# Fitting a nanobody to a MaoC family dehydratase

A surface built from strands and loops, with acidic, basic and nonpolar side chains close together, poses a chemical problem: a binder has to cover the greasy groups without burying charges that have no partner. The target here, a MaoC family dehydratase from Hyphomicrobiales, presents such a site to a nanobody. Every structure and binding outcome below is computed rather than measured.

Target sequence: MYQVGHEFSKPYVFTAENIRRFAEEAGDDNPYHRDETKAAASRFGGIIASGPHMSAVLMAVCASSMAGKRDGVGLDFNFRFIKAIPAGTSTSLAWTVTGIEPHAGLKGDLVTLDGRIVDEAGKVYVTCQARTVVWPDKAGV

Starting nanobody: DVQLQASGGGSVQAGGSLRLSCVASQNIYRFAVTGWYRQVPGSQRERVALILAGRIIYAGSVEGRFTISRDNAKNSIYLQMNNLKPEDSAVYYCRANGVREYWGQGTQVTVSS

Predicted starting complex, target first:
């Protein structure tokens, strides 16, 4: 299933509504994710996505690539937040497999991946380097 | 640091073809966005063709005439430009974008009527 160079992605629109909803669920009181007036007065000129929101939706694409096929766990995710994402931005949440090797301690495949959030103008908002372990056993997959 | 070297520009009559090449000093598939932009003097650089996240995006003015491709083994991206028009005349730049943005030095394309 996984091989080096394998890519997968999902379109995702950051809206003021889903940015607010995520902030509420996370207990994130920063007004730049919820208060249009304060966000408009900020250096960002409007509502922006939170770091946790951006991280969560990008990680979810990686996790969902395994769902129902194989057991897998994340070991680490190293995020770089490069540009703020304004409400209304259409993005692609994408991953490329960069390495696969045996993981002796967990008795599975160590899969390394590069993740990113980009738009159609070629802007890069977030990058992520991830290490996961995927078990290739077919028992339940 | 990443170096990008663009080549393949030149002069051609309207209706002709050119193929641009851009070679990267590191693995090209590790960049989040790669592609081609062009610039006419006095204007901003404009998107021509991008590879991002397994998708290919073209400017509307070149769709159907230009084809971007990537050869990971050669660390290269290409732009095949067919049915060239005088309005395609520009300096063409390759771009690789990720944590940092890198540009090639550009290659001139001149299409005469």
């Amino acid at each position: 299933m996984y091989q080096v160079g394998h890519e997968f992605s999902k379109p995702y629109v950051f809206t003021a509504e889903n940015i607010r909803r995520f902030a509420e669920e996370a207990g994130d009181d920063n007004p730049y994710h919820r208060d249009e007036t304060k966000a408009a007065a900020s250096r960002f000129g409007g509502i922006i996505a939170s770091g946790p929101h951006m991280s969560a939706v990008l990680m979810a694409v990686c996790a969902s690539s395994m769902a129902g096929k194989r057991d897998g766990v994340g070991l680490d995710f190293n995020f770089r937040f490069i540009k703020a994402i304004p409400a209304g931005t259409s993005t692609s949440l994408a991953w490329t497999v960069t390495g696969i090797e045996p993981h002796a301690g967990l008795k599975g495949d160590l899969v390394t991946l590069d993740g990113r959030i980009v738009d159609e103008a070629g802007k890069v908002y977030v990058t992520c380097q991830a290490r996961t372990v995927v078990w290739p056993d077919k028992a339940g997959v | 640091d990443v170096q990008l070297q663009a080549s393949g520009g030149g002069s051609v009559q309207a209706g002709g073809s050119l193929r641009l090449s851009c070679v990267a000093s590191q693995n090209i598939y590790r960049f989040a966005v790669t592609g081609w932009y062009r610039q006419v003097p006095g204007s901003q650089r404009e998107r021509v063709a991008l590879i991002l996240a397994g998708r290919i995006i073209y400017a509307g003015s070149v769709e159907g005439r230009f084809t971007i491709s990537r050869d990971n083994a050669k660390n290269s991206i290409y732009l095949q430009m067919n049915n060239l028009k005088p309005e395609d005349s520009a300096v063409y730049y390759c771009r690789a974008n990720g944590v940092r943005e890198y540009w090639g030095q550009g290659t001139q394309v001149t299409v005469s009527s």

Numbering is sequential along each chain and follows no antibody scheme. Each candidate is made from, and compared with, the best design so far, called the working design.

## CDR3 and CDR1

In what direction, if any, would G to N at nanobody position 98, in CDR3, move predicted binding?

Result: Upward. Asparagine adds a polar amide, yet like glycine it only grazes target I82, V124 and T127. Elsewhere, nanobody Y29 gains a contact with target V4. The local contacts do not explain the improvement, though replacing a flexible glycine may steady the loop. N98 joins the working design.

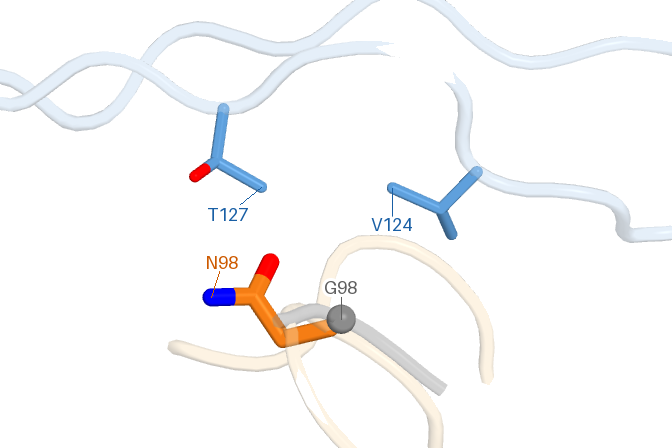
G to N at position 98, with the old side chain in gray, the new one in orange, and target V124 and T127 in blue. The close-ups each come from a single predicted structure, whose polar contacts are dashed; the text follows the consensus of the predictions, so the two can differ.

Is the interaction likely to be reinforced by R to T at position 30, in CDR1?

Result: No, likely undermined. Arginine lies against target T98 and D114 and forms a salt bridge with the latter. Short, neutral threonine hardly reaches either. Nanobody Y29 picks up target T96, but this apparently cannot make up for the lost charge pair. R30 stays.

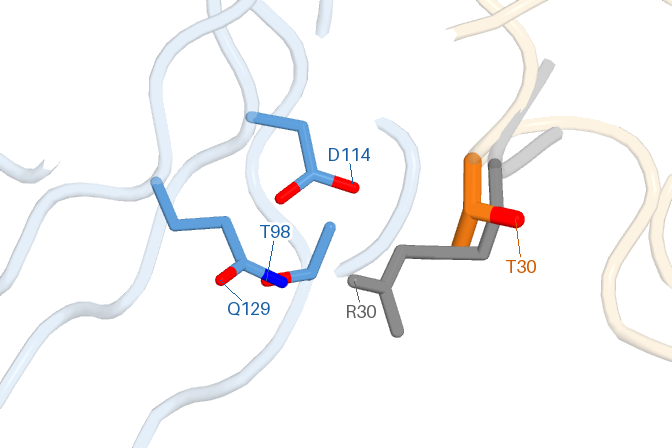
R to T at position 30, with target T98, D114 and Q129.

Which way does the modelled affinity move with R to L at position 30?

Result: Steeply downward. The prediction no longer places the nanobody reliably, so no new contacts can be described. Leucine offers hydrocarbon but no positive charge, and plausibly leaves target D114 without a partner. The replacement is dropped.

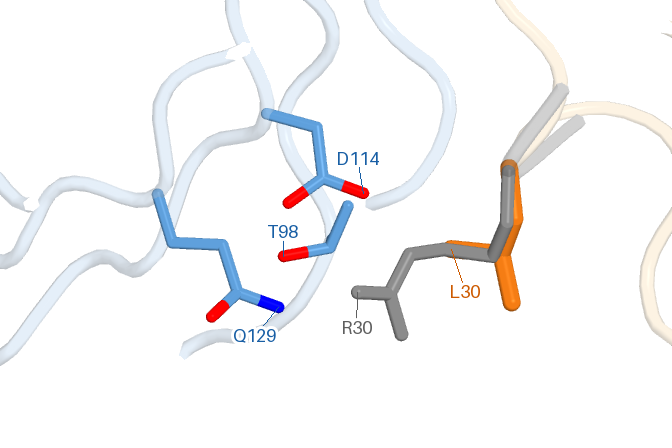
R to L at position 30, with target T98, D114 and Q129.

## CDR2 and CDR1 along the strands and loops

Does L to V at position 52, in CDR2, reduce predicted binding?

Result: Yes, it reduces it. In the working design, leucine only brushes target V118, D119 and E120. Valine settles against V118, and nanobody Y29 gains target G5 and T96. These added contacts do not explain the decline, and they show that closer packing need not mean a better design. L52 stays.

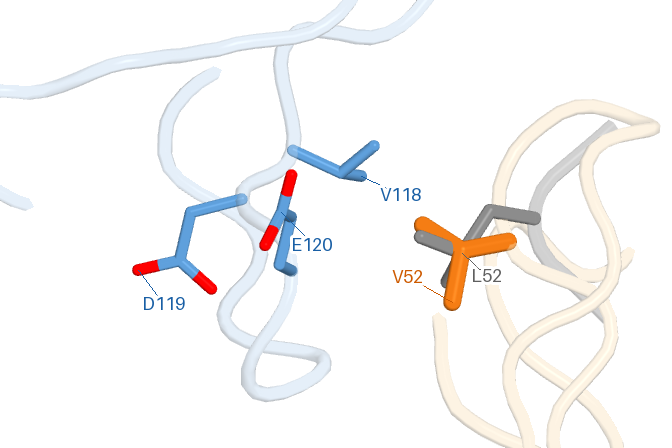
L to V at position 52, beside target V118, D119 and E120.

In what direction, if any, would G to W at position 54, in CDR2, move computed binding?

Result: Far downward. Glycine hydrogen-bonds through its backbone to target E7, whereas the tryptophan candidate has no dependable binding arrangement. The large indole ring may not fit where the backbone comes so near the target. G54 is kept.

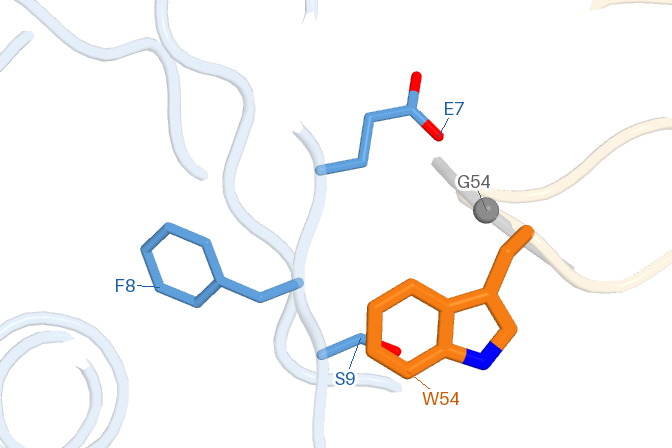
G to W at position 54, with target E7, F8 and S9.

Is the interaction likely to be reinforced by L to N at position 52?

Result: No, likely undermined, and severely. Leucine's light contact with target V118, D119 and E120 gives way to a complex too uncertain to interpret. Asparagine is similar in size but polar, which suggests that nonpolar character matters beside V118. The working design is unchanged.

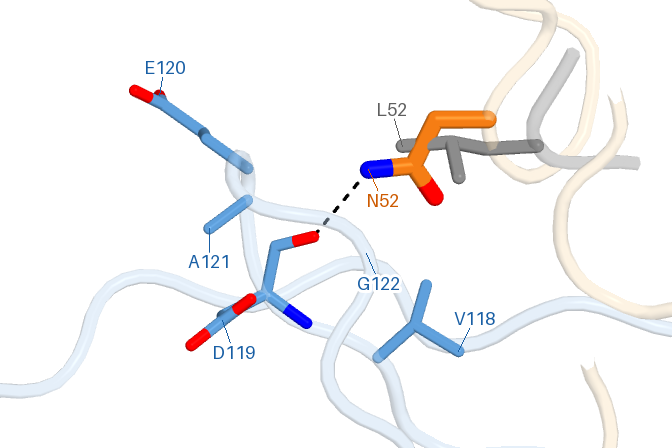
L to N at position 52, with the target stretch from V118 to G122.

Which way does the predicted affinity move with R to I at position 30, in CDR1?

Result: Sharply downward. Isoleucine cannot reproduce arginine's salt bridge to target D114, and no trustworthy placement emerges. Both hydrophobic replacements cost more than threonine does, perhaps because a small hydroxyl-bearing side chain is a more tolerable neighbor for a carboxylate. R30 remains.

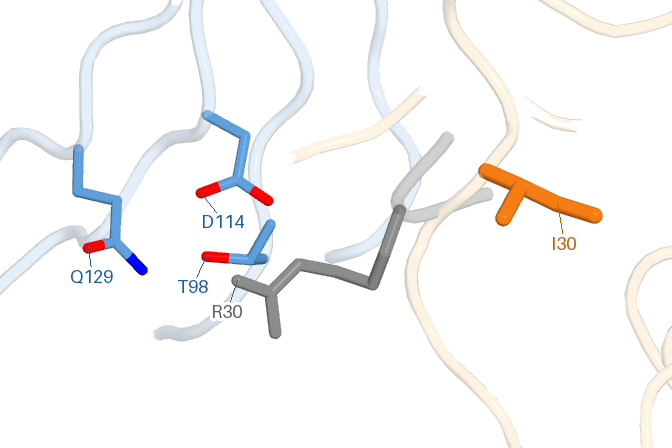
R to I at position 30, with target T98, D114 and Q129.

Does G to T at position 54, in CDR2, reduce modelled binding?

Result: No, it holds about level. In place of glycine's backbone hydrogen bond to target E7, threonine rests against target E7 and F8 and hydrogen-bonds to S9. Nanobody Y29 also gains target T96, and nanobody A53 meets target E7. The exchange appears roughly even, suggesting room for a small polar side chain. With no clear gain, G54 stays.

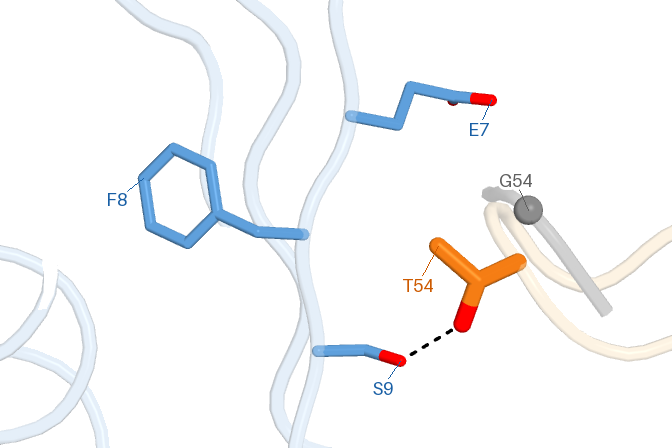
G to T at position 54, beside target E7, F8 and S9.

In what direction, if any, would Y to F at position 29, in CDR1, move predicted binding?

Result: Downward, by a wide margin. Tyrosine leans on target V4 and T98, but with phenylalanine the nanobody's position becomes uncertain. Only the hydroxyl is removed, so that group seems to matter, although the contacts show no hydrogen bond to explain why. Y29 is retained.

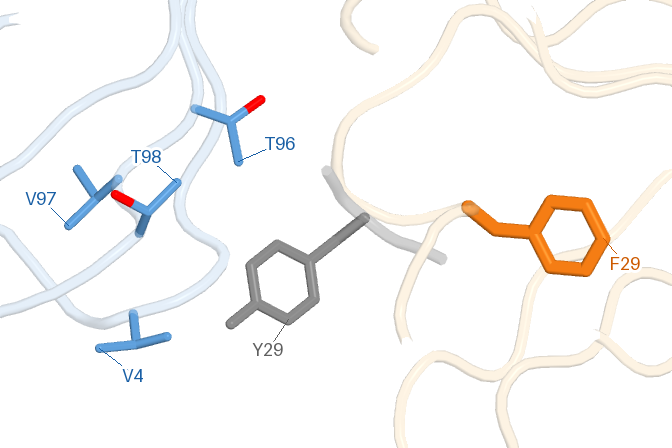
Y to F at position 29, with target V4, T96, V97 and T98.

Is the interaction likely to be reinforced by L to E at position 50, in CDR2?

Result: No, it is likely to be greatly undermined. Leucine skims target E120, A121 and G122, while the glutamate candidate cannot be placed with confidence. A negative charge here may repel E120 or be costly to strip of water. L50 stays.

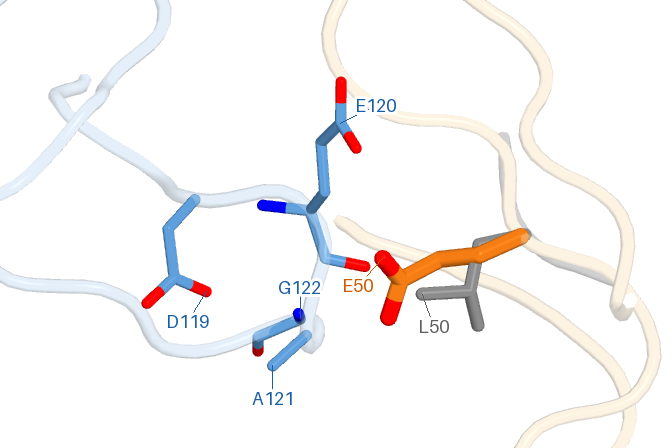
L to E at position 50, laid onto the working design's pose, with target D119, E120, A121 and G122.

## CDR2 and CDR3 around the target's E120 loop

Which way does the computed affinity move with I to P at position 57, in CDR2, together with N to D at position 97, in CDR3?

Result: Upward. Proline sits against target E120 as isoleucine does, and aspartate keeps asparagine's contact with target V124, so the contacts offer no explanation. Proline may restrain the backbone, and aspartate's charge may alter the local electrostatics, but neither can be credited alone. Both enter the working design.

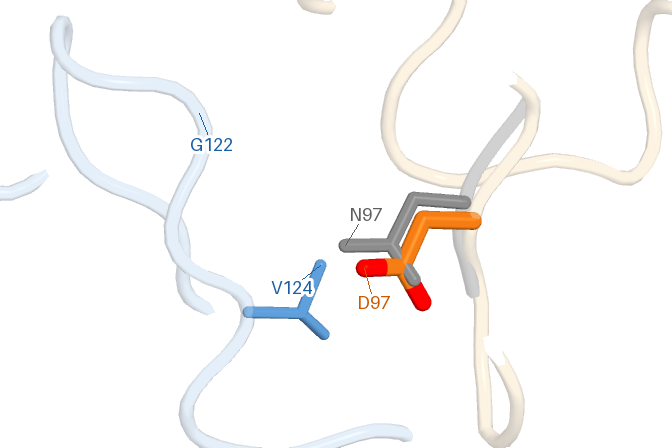
N to D at position 97, with target G122 and V124.

Does N to Q at position 98, in CDR3, reduce predicted binding?

Result: Yes, it reduces it. Glutamine keeps the glancing contacts with target I82, V124 and T127 and just reaches target D114. Nanobody A53 gains a backbone hydrogen bond to target S9. Nothing here clearly accounts for the loss, though the longer amide may add flexibility without finding a firm partner. N98 stays.

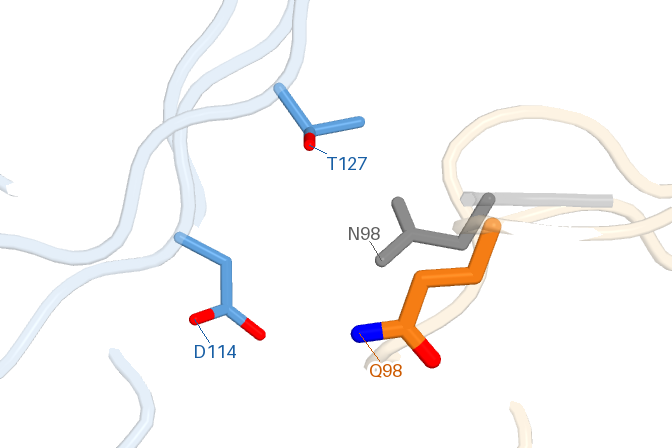
N to Q at position 98, with target D114 and T127.

In what direction, if any, would L to F at position 52, in CDR2, and D to N at position 97, in CDR3, move modelled binding?

Result: Far downward. Leucine now rests on target V118, and the larger phenylalanine spreads across target S92, V118, D119 and E120. N97 keeps the contact with target V124 and adds a hydrogen bond to the backbone of target G122. Nanobody A53 gains a backbone hydrogen bond to target S9, while nanobody P57 loses target E120. The ring may displace CDR2, or losing aspartate may hurt, but the effects cannot be separated. Neither replacement is kept.

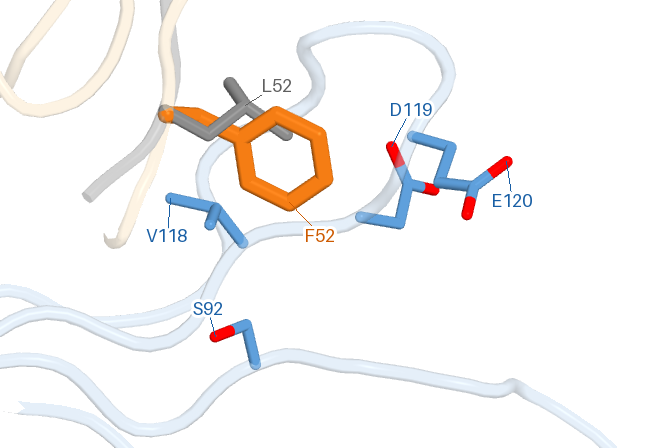
L to F at position 52, with target S92, V118, D119 and E120.

## The CDR2 flank and CDR1

Is the interaction likely to be reinforced by I to T at position 56, in CDR2?

Result: Yes, likely reinforced. Neither side chain touches the target consistently, and neighboring P57 loses its contact with target E120, so the contacts leave the gain unexplained. A smaller, more polar residue may act indirectly, through the loop's shape or solvation. T56 is carried forward.

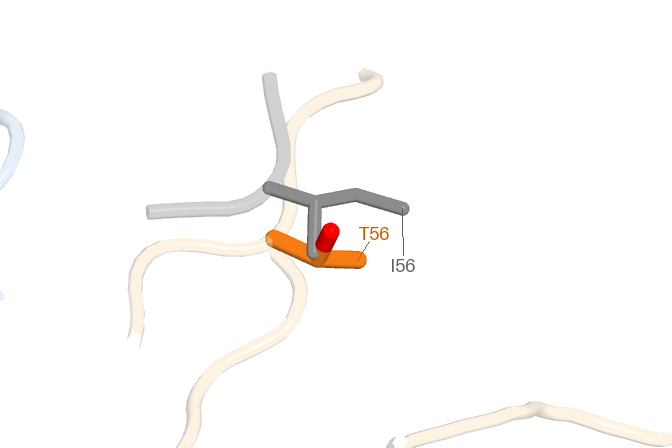
I to T at position 56, with no target residue near enough to be drawn.

Which way does the predicted affinity move with Y to K at position 29, in CDR1?

Result: Steeply downward. Tyrosine covers target V4 and T98, whereas lysine merely grazes V4. Elsewhere, nanobody Y37 and R47 gain hydrogen bonds to the backbones of target A121 and E120, respectively, and nanobody A53 meets target E7. These gains apparently do not offset trading a broad ring for a flexible, charged chain. Y29 stays.

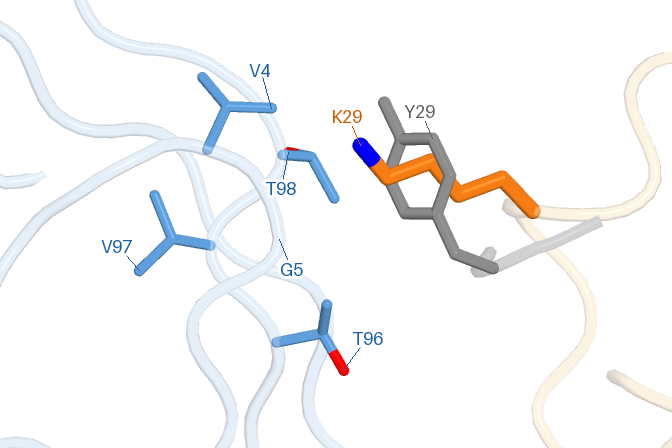
Y to K at position 29, with target V4, G5, T96, V97 and T98.

## The whole interface

The best design overall carries G to N at position 98, I to P at position 57, N to D at position 97 and I to T at position 56. Its predicted binding is far better than that of the starting nanobody, and its interface is modelled with moderate confidence.

Final nanobody: DVQLQASGGGSVQAGGSLRLSCVASQNIYRFAVTGWYRQVPGSQRERVALILAGRTPYAGSVEGRFTISRDNAKNSIYLQMNNLKPEDSAVYYCRADNVREYWGQGTQVTVSS

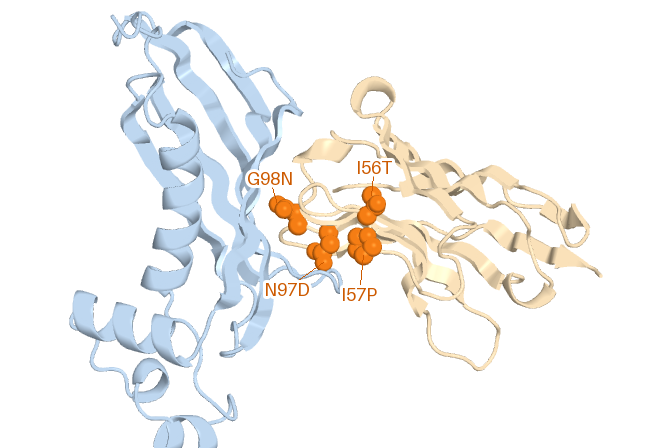
The final complex, with the target in pale blue, the nanobody in pale orange, and side chains that differ from the start as orange spheres.

The predictions favor a binder that pairs the target's acids with arginines: nanobody R30 with target D114, R55 with target E120, and framework R70 with target E7. Of these, only R30 is tested by replacement. Around them, nanobody Y29 lies on target V4 and T98, and nanobody L52 on target V118 and E120. Nanobody A32, V33 and D97 gather around target V124, while nanobody N98 and V99 meet target T127. Nanobody R95 hydrogen-bonds to the backbone of target G122.

Among the nanobody side chains tried, the predictions favor tyrosine at 29, arginine at 30, leucine at 50 and 52, glycine or threonine at 54, threonine at 56 and asparagine at 98, with P57 and D97 supported as a pair. They argue against phenylalanine or lysine at 29, uncharged and especially hydrophobic residues at 30, an acid at 50, a shorter or polar side chain at 52, a bulky ring at 54 and a longer amide at 98.